# Designing a minibinder against a YgjP-like metallopeptidase domain

The target was a YgjP-like metallopeptidase domain-containing protein from Gammaproteobacteria.

Target sequence: MFDRRLHALLEQTLWVADEPPLRIQTMQTQWGSCSPNGRITLNPHLVKTPRECIDYVILHELCHIAEHNHSERFYRLLTQVMPHWEKVKARLDGMAALVLSGLPKLDND

Starting binder sequence: MKIDDSTIKEMKEKLEEMEEFFSKTENEEYKKQYLLAKFSIESLLELAKEDNPSDKEIAYRGLTKTYKFLKRFYELYEKLKNQ

Predicted structure:
């Protein structure tokens, strides 16, 4: 699923020349990351979130290929590819407590 | 590095020429495509300034892809402005 979403979103991210290497790795506090050389890492727990949230995380990391920091330019790129990204981020942040490890085990799974 | 300074200058000139037209357009999809190209080029040019070979390679490859898009988009613009 992540490969298919990455492929689809690459058509919208004009600044990304080549399909970036994709790694799936559990992370305690992050949904995704982008290495300095452009490798994208996605948290497998992201599959528990709606598709729009998955797309947001991938687009966020694709923006990091051209903008290393959360600068004004970073948000200009992100806004062009997902105009409503702030609402999606808020939804994802609200889900982080339930989905990512490092929280109390109130539900015990 | 495939893209050179003269091509970068061409890209900037094409964007500047199209700016007024797309700032006034009611077609939101065309305005989105213009801004995407503009912001992509701005970000990639800043990335190319980094003293890091990986950043420069990523930037110039991205500029090459963006230039291919910009050429096609400029042809569309020429058609639109001439009716």
């Amino acid at each position: 699923m992540f490969d298919r979403r990455l492929h689809a979103l690459l058509e919208q991210t004009l600044w990304v020349a080549d399909e970036p290497p994709l790694r799936i790795q559990t992370m305690q506090t992050q949904w995704g990351s982008c290495s300095p050389n452009g490798r994208i890492t996605l948290n497998p727990h992201l599959v528990k979130t709606p598709r729009e949230c998955i797309d947001y995380v991938i687009l966020h990391e694709l923006c990091h290929i051209a903008e290393h920091n959360h600068s004004e330019r970073f948000y200009r790129l992100l806004t062009q590819v997902m105009p409503h990204w702030e609402k999606v981020k808020a939804r994802l942040d609200g889900m982080a407590a339930l989905v990512l490890s490092g929280l109390p085990k109130l539900d015990n799974d | 590095m495939k893209i050179d300074d003269s091509t970068i200058k061409e890209m900037k000139e094409k964007l500047e020429e199209m700016e007024e037209f797309f700032s006034k357009t009611e077609n939101e999809e065309y305005k989105k495509q213009y801004l995407l190209a503009k912001f992509s080029i701005e970000s990639l040019l800043e990335l190319a300034k980094e003293d890091n070979p990986s950043d420069k390679e990523i930037a110039y490859r991205g500029l090459t892809k963006t230039y291919k898009f910009l050429k096609r988009f400029y042809e569309l613009y020429e058609k639109l402005k001439n009716q």

All structures and effects described here were predicted by computation, and none was measured in an experiment.

## Step 1: L35->S/E42->F

L35->S/E42->F: predicted binding deteriorated sharply versus the parent sequence (the best design so far, here the starting binder). Both positions lay in the binder's second helix, where L35 rested against target Q80 and E42 formed a salt bridge with target R76.

The variant could not be placed reliably on the target. Serine offers little nonpolar surface and phenylalanine cannot pair with a charge, so either substitution could have been responsible. The parent sequence was retained.

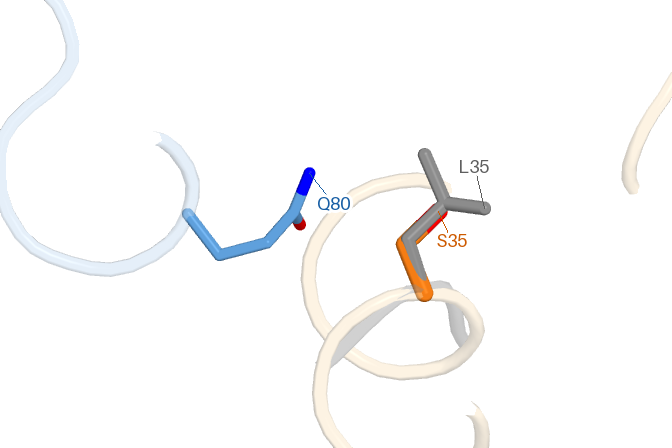
L35->S beside target Q80, with the old side chain in gray, the new one in orange and the target in blue. In every panel, a dashed line is a polar contact in that particular model; only those that persist from model to model count as bonds in the text.

## Step 2: L35->K/L36->S

With L35->K/L36->S, the predicted affinity of the binder for the target fell steeply. Binder L35 had touched target Q80, while its neighbour L36 lay against L14 and W15, a hydrophobic pair in a target loop.

No dependable model of the complex emerged, and the pair was discarded. Replacing adjacent leucines with a charged and a small polar residue probably removed too much hydrophobic surface, although their separate effects remained unknown.

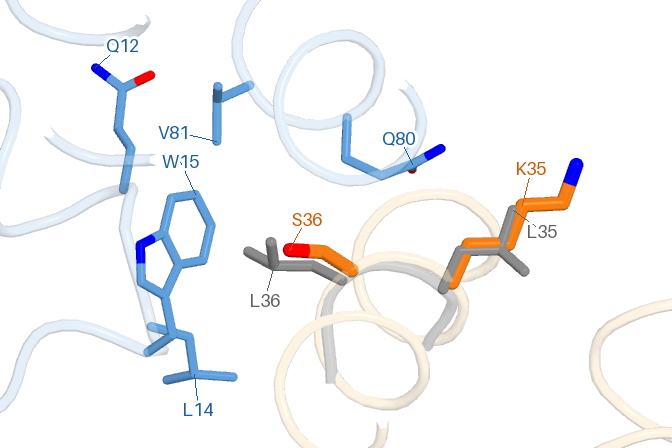
L35->K/L36->S overlaid on the parent's pose, near target Q12, L14, W15, Q80 and V81.

## Step 3: S43->E

In the S43->E variant, modelled recognition of the target was far poorer than in the parent sequence. S43, in the second helix, had hydrogen-bonded to target E67. The glutamate instead formed salt bridges with target R73 and R76 and touched L77.

The surrounding interface shifted as well. Binder L36 and S40 both left target W15, and L35 left Q80, while L36 picked up Q12, S40 picked up L14 and F39 reached L77. The longer side chain seemed to fit only by displacing the helix, at a cost the new salt bridges did not repay. Serine was kept.

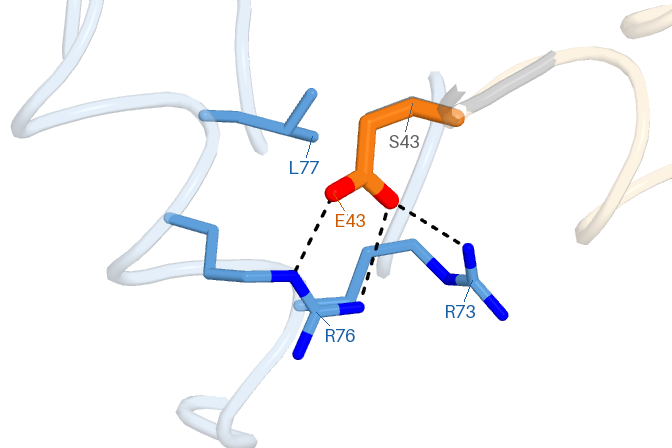
S43->E with target R73, R76 and L77, the old binder superposed on the new pose.

## Step 4: D55->E

D55->E: computed binding improved over the parent sequence. D55, in the binder's third helix, had hydrogen-bonded to target H68 and rested against it, and E55 did the same.

The contacts therefore did not explain the gain. Glutamate's extra methylene may have let the carboxylate meet the histidine at a better angle, and glutamate generally suits a helix better than aspartate. D55->E was carried forward into the parent sequence.

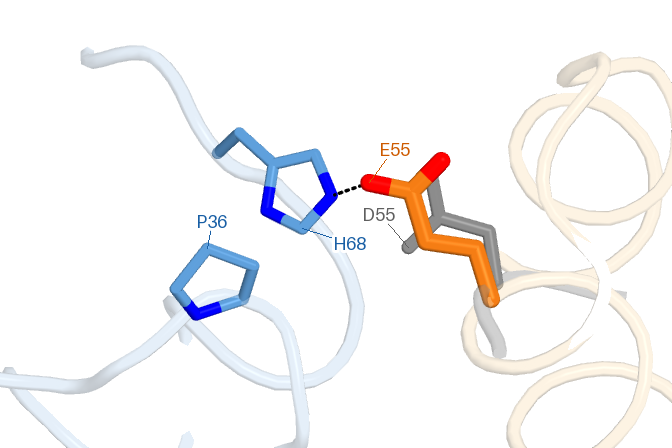
D55->E beside target P36 and H68.

## Step 5: S40->T

With S40->T, the expected affinity stayed about where it was. S40, in the second helix, had touched target W15, and threonine, with its added methyl group, reached both L14 and W15.

Meanwhile, binder L36 lost its contact with W15, and the contacts of binder K65 with target V16 and A17 loosened. These gains and losses may have cancelled out. The position tolerated a slightly larger residue, but the substitution was not adopted.

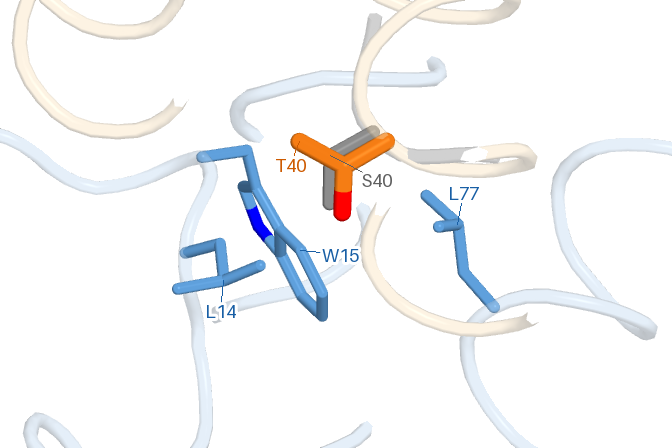
S40->T among target L14, W15 and L77.

## Step 6: K32->L

In the K32->L variant, predicted recognition of the target was much poorer than in the parent sequence. K32, in the second helix, had only grazed target Q80, yet with leucine there the binder had no trustworthy placement.

So slight a contact did not account for the result. A charged, water-friendly residue may have been useful at this edge of the interface. Lysine stayed.

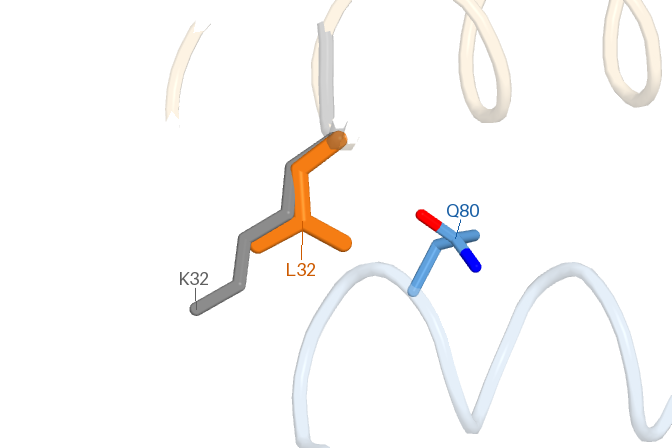
K32->L near target Q80, with the variant overlaid on the parent's pose.

## Step 7: L44->Y

L44->Y: modelled binding deteriorated severely versus the parent sequence. L44, in the second helix, had nestled against target W15, and the tyrosine variant gave no reliable bound arrangement.

Tyrosine is longer and more rigid than leucine and ends in a polar hydroxyl. The space beside the tryptophan probably suited a compact aliphatic side chain better, and leucine was retained.

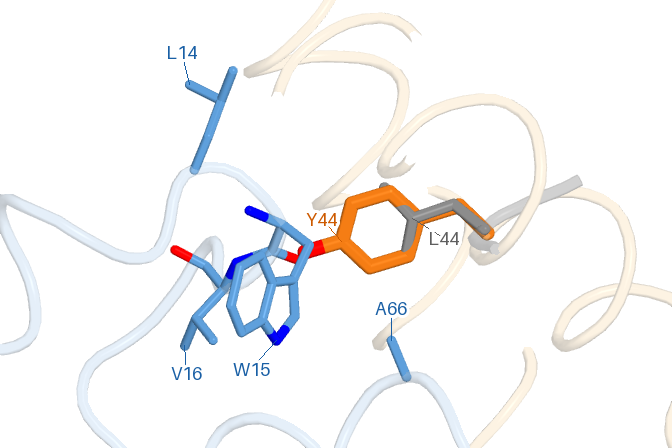
L44->Y overlaid on the parent's pose, near target L14, W15, V16 and A66.

## Step 8: E57->K/T66->A

With E57->K/T66->A, the predicted affinity of the binder for the target rose. Both positions lay in the third helix. Position 57 made no lasting contact with the target as either glutamate or lysine, while binder residue 66 touched target L14 as both threonine and alanine. Elsewhere, binder S40 gained a contact with L14, and K65 no longer rested against target V16, though it still hydrogen-bonded to its backbone.

Alanine is smaller than threonine and favors helices, so it may have let L14 settle between the binder's helices. The charge reversal at 57 could also have helped indirectly, and neither substitution was tested alone. Both joined E55 in the parent sequence.

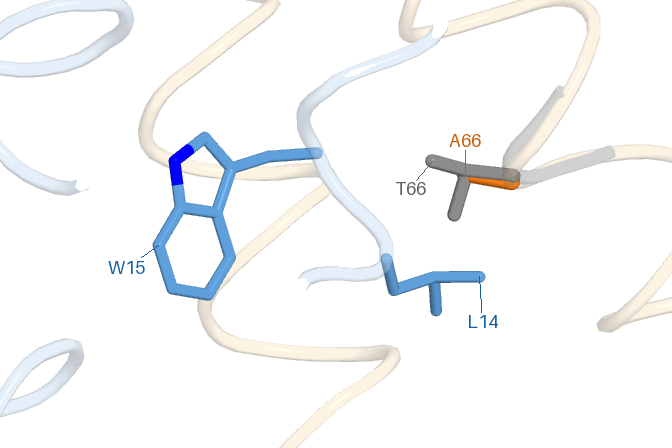
T66->A beside target L14 and W15.

## Step 9: S43->K/E46->D

In the S43->K/E46->D variant, computed recognition of the target was far poorer than in the parent sequence. Binder S43 had hydrogen-bonded to target E67, and E46, one helical turn along, had lain against target R73.

The position of the variant on the target was uncertain. Lysine might seem a natural partner for E67, but it brought length and positive charge close to R73, and the shorter aspartate may have reached that arginine less well. The two effects could not be separated, and neither substitution was kept.

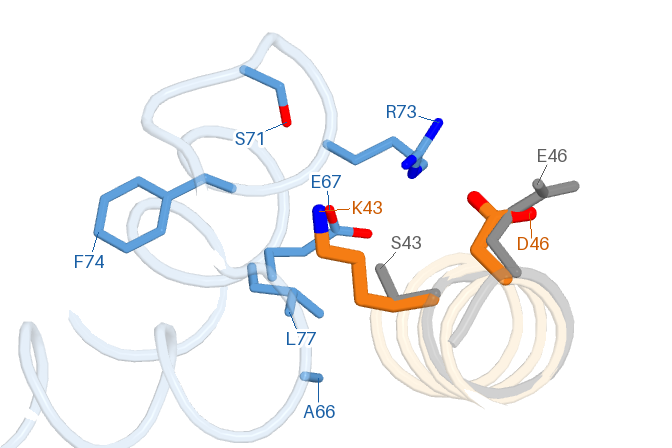
S43->K/E46->D overlaid on the parent's pose, near target A66, E67, S71, R73, F74 and L77.

## Step 10: L35->D/E55->I

L35->D/E55->I: expected binding deteriorated versus the parent sequence. Where binder L35 had leaned on target Q80, aspartate scarcely reached it. I55 still touched target H68, but had no polar group to maintain the hydrogen bond made by E55.

Each substitution thus gave up an interaction, and either or both could have caused the decline. The parent sequence was unchanged.

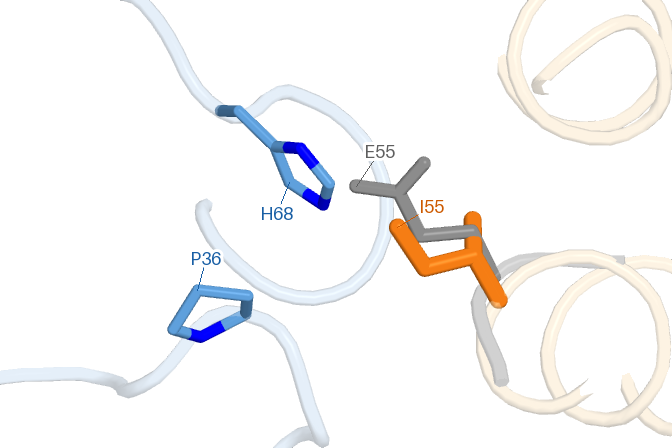
E55->I beside target P36 and H68.

## Step 11: S43->Y

With S43->Y, the modelled affinity dropped a long way. Like the serine, the tyrosine hydrogen-bonded to target E67, and its ring also met target A66, R73 and L77. Binder E46 and E50 gained salt bridges with target R76 and R73, respectively, and L36 reached Q12.

However, binder E42 lost its salt bridge to R76, and L36 and S40 again came away from target W15. The same loss at W15 in step 3 suggested that a large residue at 43 pushed the second helix out of its preferred seat, even when the hydrogen bond survived. Serine remained.

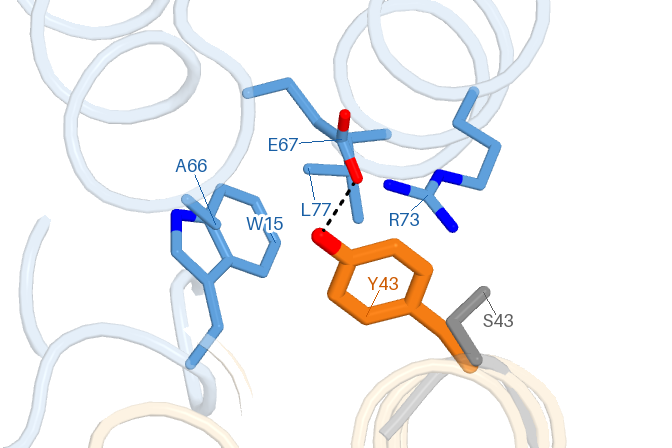
S43->Y with target W15, A66, E67, R73 and L77, the old binder superposed on the new pose.

## Step 12: I58->G

In the I58->G variant, predicted recognition of the target was poorer than in the parent sequence. I58, in the third helix, had rested against N37 in a target loop. Glycine made no lasting contact, and binder K65 also lost touch with target A17.

Removing the side chain took away packing surface, and glycine's flexibility may also have loosened the helix. Isoleucine was kept.

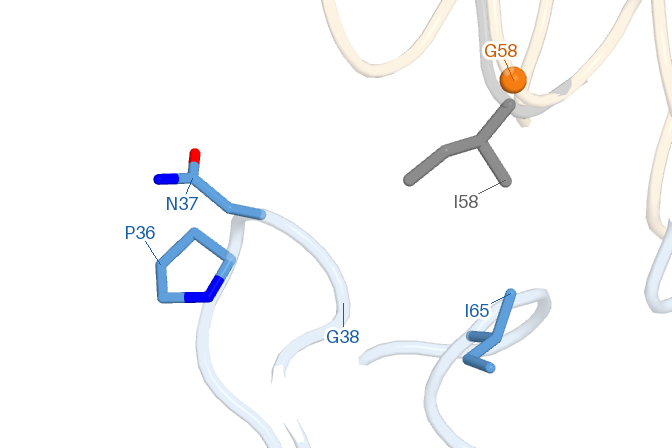
I58->G near target P36, N37, G38 and I65.

## Step 13: L35->A/L36->F

L35->A/L36->F: computed binding deteriorated greatly versus the parent sequence. The two binder leucines had covered target Q80 and the L14 and W15 pair, respectively, and no convincing complex was obtained without them.

Both replacements were nonpolar, so size and shape seemed to matter as well as hydrophobicity. Alanine may have fallen short of Q80, or phenylalanine may have crowded the target loop. The pair was dropped.

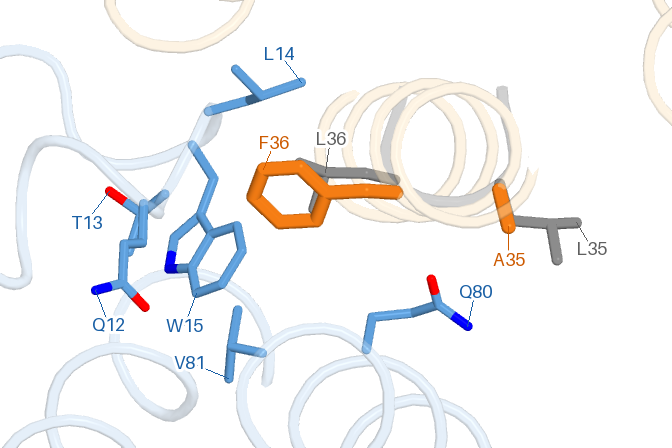
L35->A/L36->F near target Q12, T13, L14, W15, Q80 and V81.

## Step 14: L47->I/K65->F

With L47->I/K65->F, the expected affinity of the binder for the target fell heavily. L47, in the second helix, had lain against target H68. K65, in the third, had hydrogen-bonded to the backbone of target T13 and V16 while running alongside L14 and A17.

The variant's binding mode was left unresolved. A phenylalanine side chain cannot make those hydrogen bonds, which offered one explanation, but isoleucine's branching near the backbone could also have disturbed the fit at H68. Neither was carried forward.

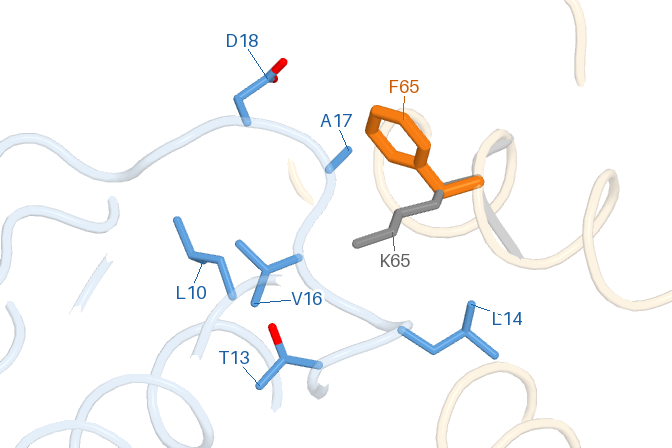
K65->F overlaid on the parent's pose, near target L10, T13, L14, V16, A17 and D18.

## Step 15: L35->E/S43->A

In the L35->E/S43->A variant, modelled recognition of the target was poorer than in the parent sequence. Binder E35 made only glancing contact with target Q80, where leucine had fitted closely. A43 lost the serine's hydrogen bond to target E67 and merely brushed A66, R73 and L77.

The decline was milder than in the variants with large residues at 43, consistent with limited room there. The missing hydroxyl may still have mattered, but its effect could not be told apart from that of L35->E. The parent sequence stood.

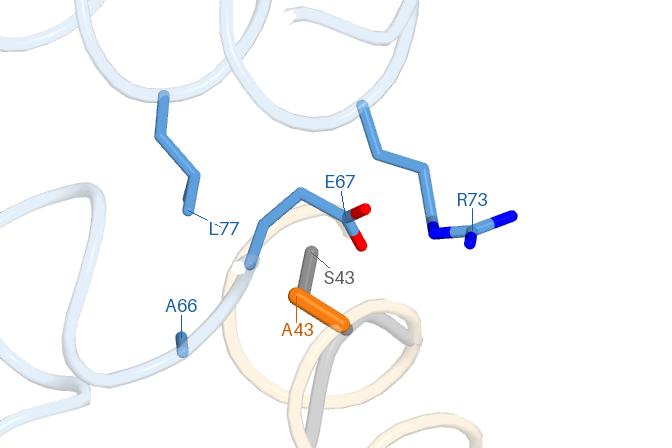
S43->A among target A66, E67, R73 and L77.

## Step 16: A37->D/K65->Q

A37->D/K65->Q: predicted binding deteriorated steeply versus the parent sequence. Binder A37, in the second helix, had lightly touched target L14, and K65 had hydrogen-bonded to the backbone of the same target loop.

The variant could not be positioned with any certainty. Aspartate may have placed a charge too near the hydrophobic L14, while glutamine, shorter than lysine and neutral, may have held the backbone less well. Their shares were unknown, and both were discarded.

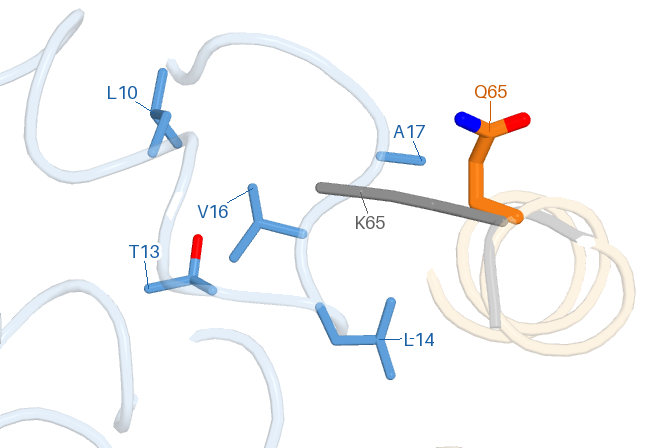
K65->Q overlaid on the parent's pose, near target L10, T13, L14, V16 and A17.

## What the target wants from a binder

The best design was the one from step 8, carrying D55->E/E57->K/T66->A. It was predicted to bind far better than the starting binder, with a confidently modelled interface.

Final binder sequence: MKIDDSTIKEMKEKLEEMEEFFSKTENEEYKKQYLLAKFSIESLLELAKEDNPSEKKIAYRGLTKAYKFLKRFYELYEKLKNQ

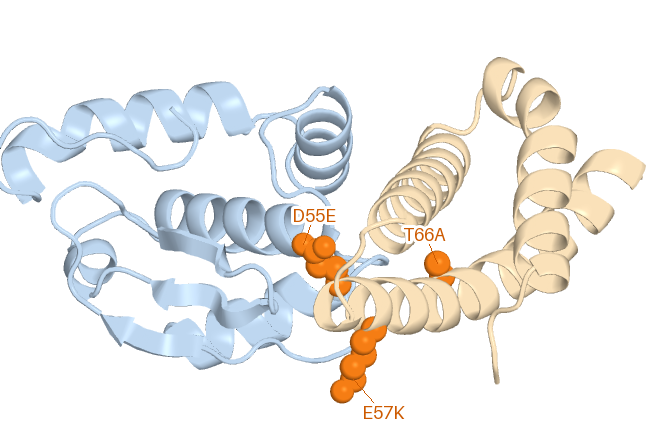
The whole final complex, with the target in pale blue, the binder in pale orange and the side chains that differ from the starting binder as orange spheres.

The predictions favored a close, largely nonpolar fit around target L14 and W15, supplied by binder L36, L44 and F69 together with the small residues S40 and A66. Binder K65 held the backbone of that loop, and R61 paired with target D18. Along the target helix, binder L35 and F39 met Q80, F39 and E42 met R76, and E46 met R73. F39, R61 and F69 were never varied, and the evidence for L35, L36, E42, E46, L47 and K65 came only from paired substitutions.

Elsewhere, the models favored a small hydrogen-bonding residue at binder position 43 facing target E67, glutamate at 55 beside L47 at target H68, and a substantial side chain such as isoleucine at 58 against target N37. They argued against large residues at 43, tyrosine at 44, leucine at 32, glycine at 58, and combinations that replaced L35, L36 or K65. New salt bridges or extra packing were not predicted to pay off when they came with the second helix pulling away from target W15.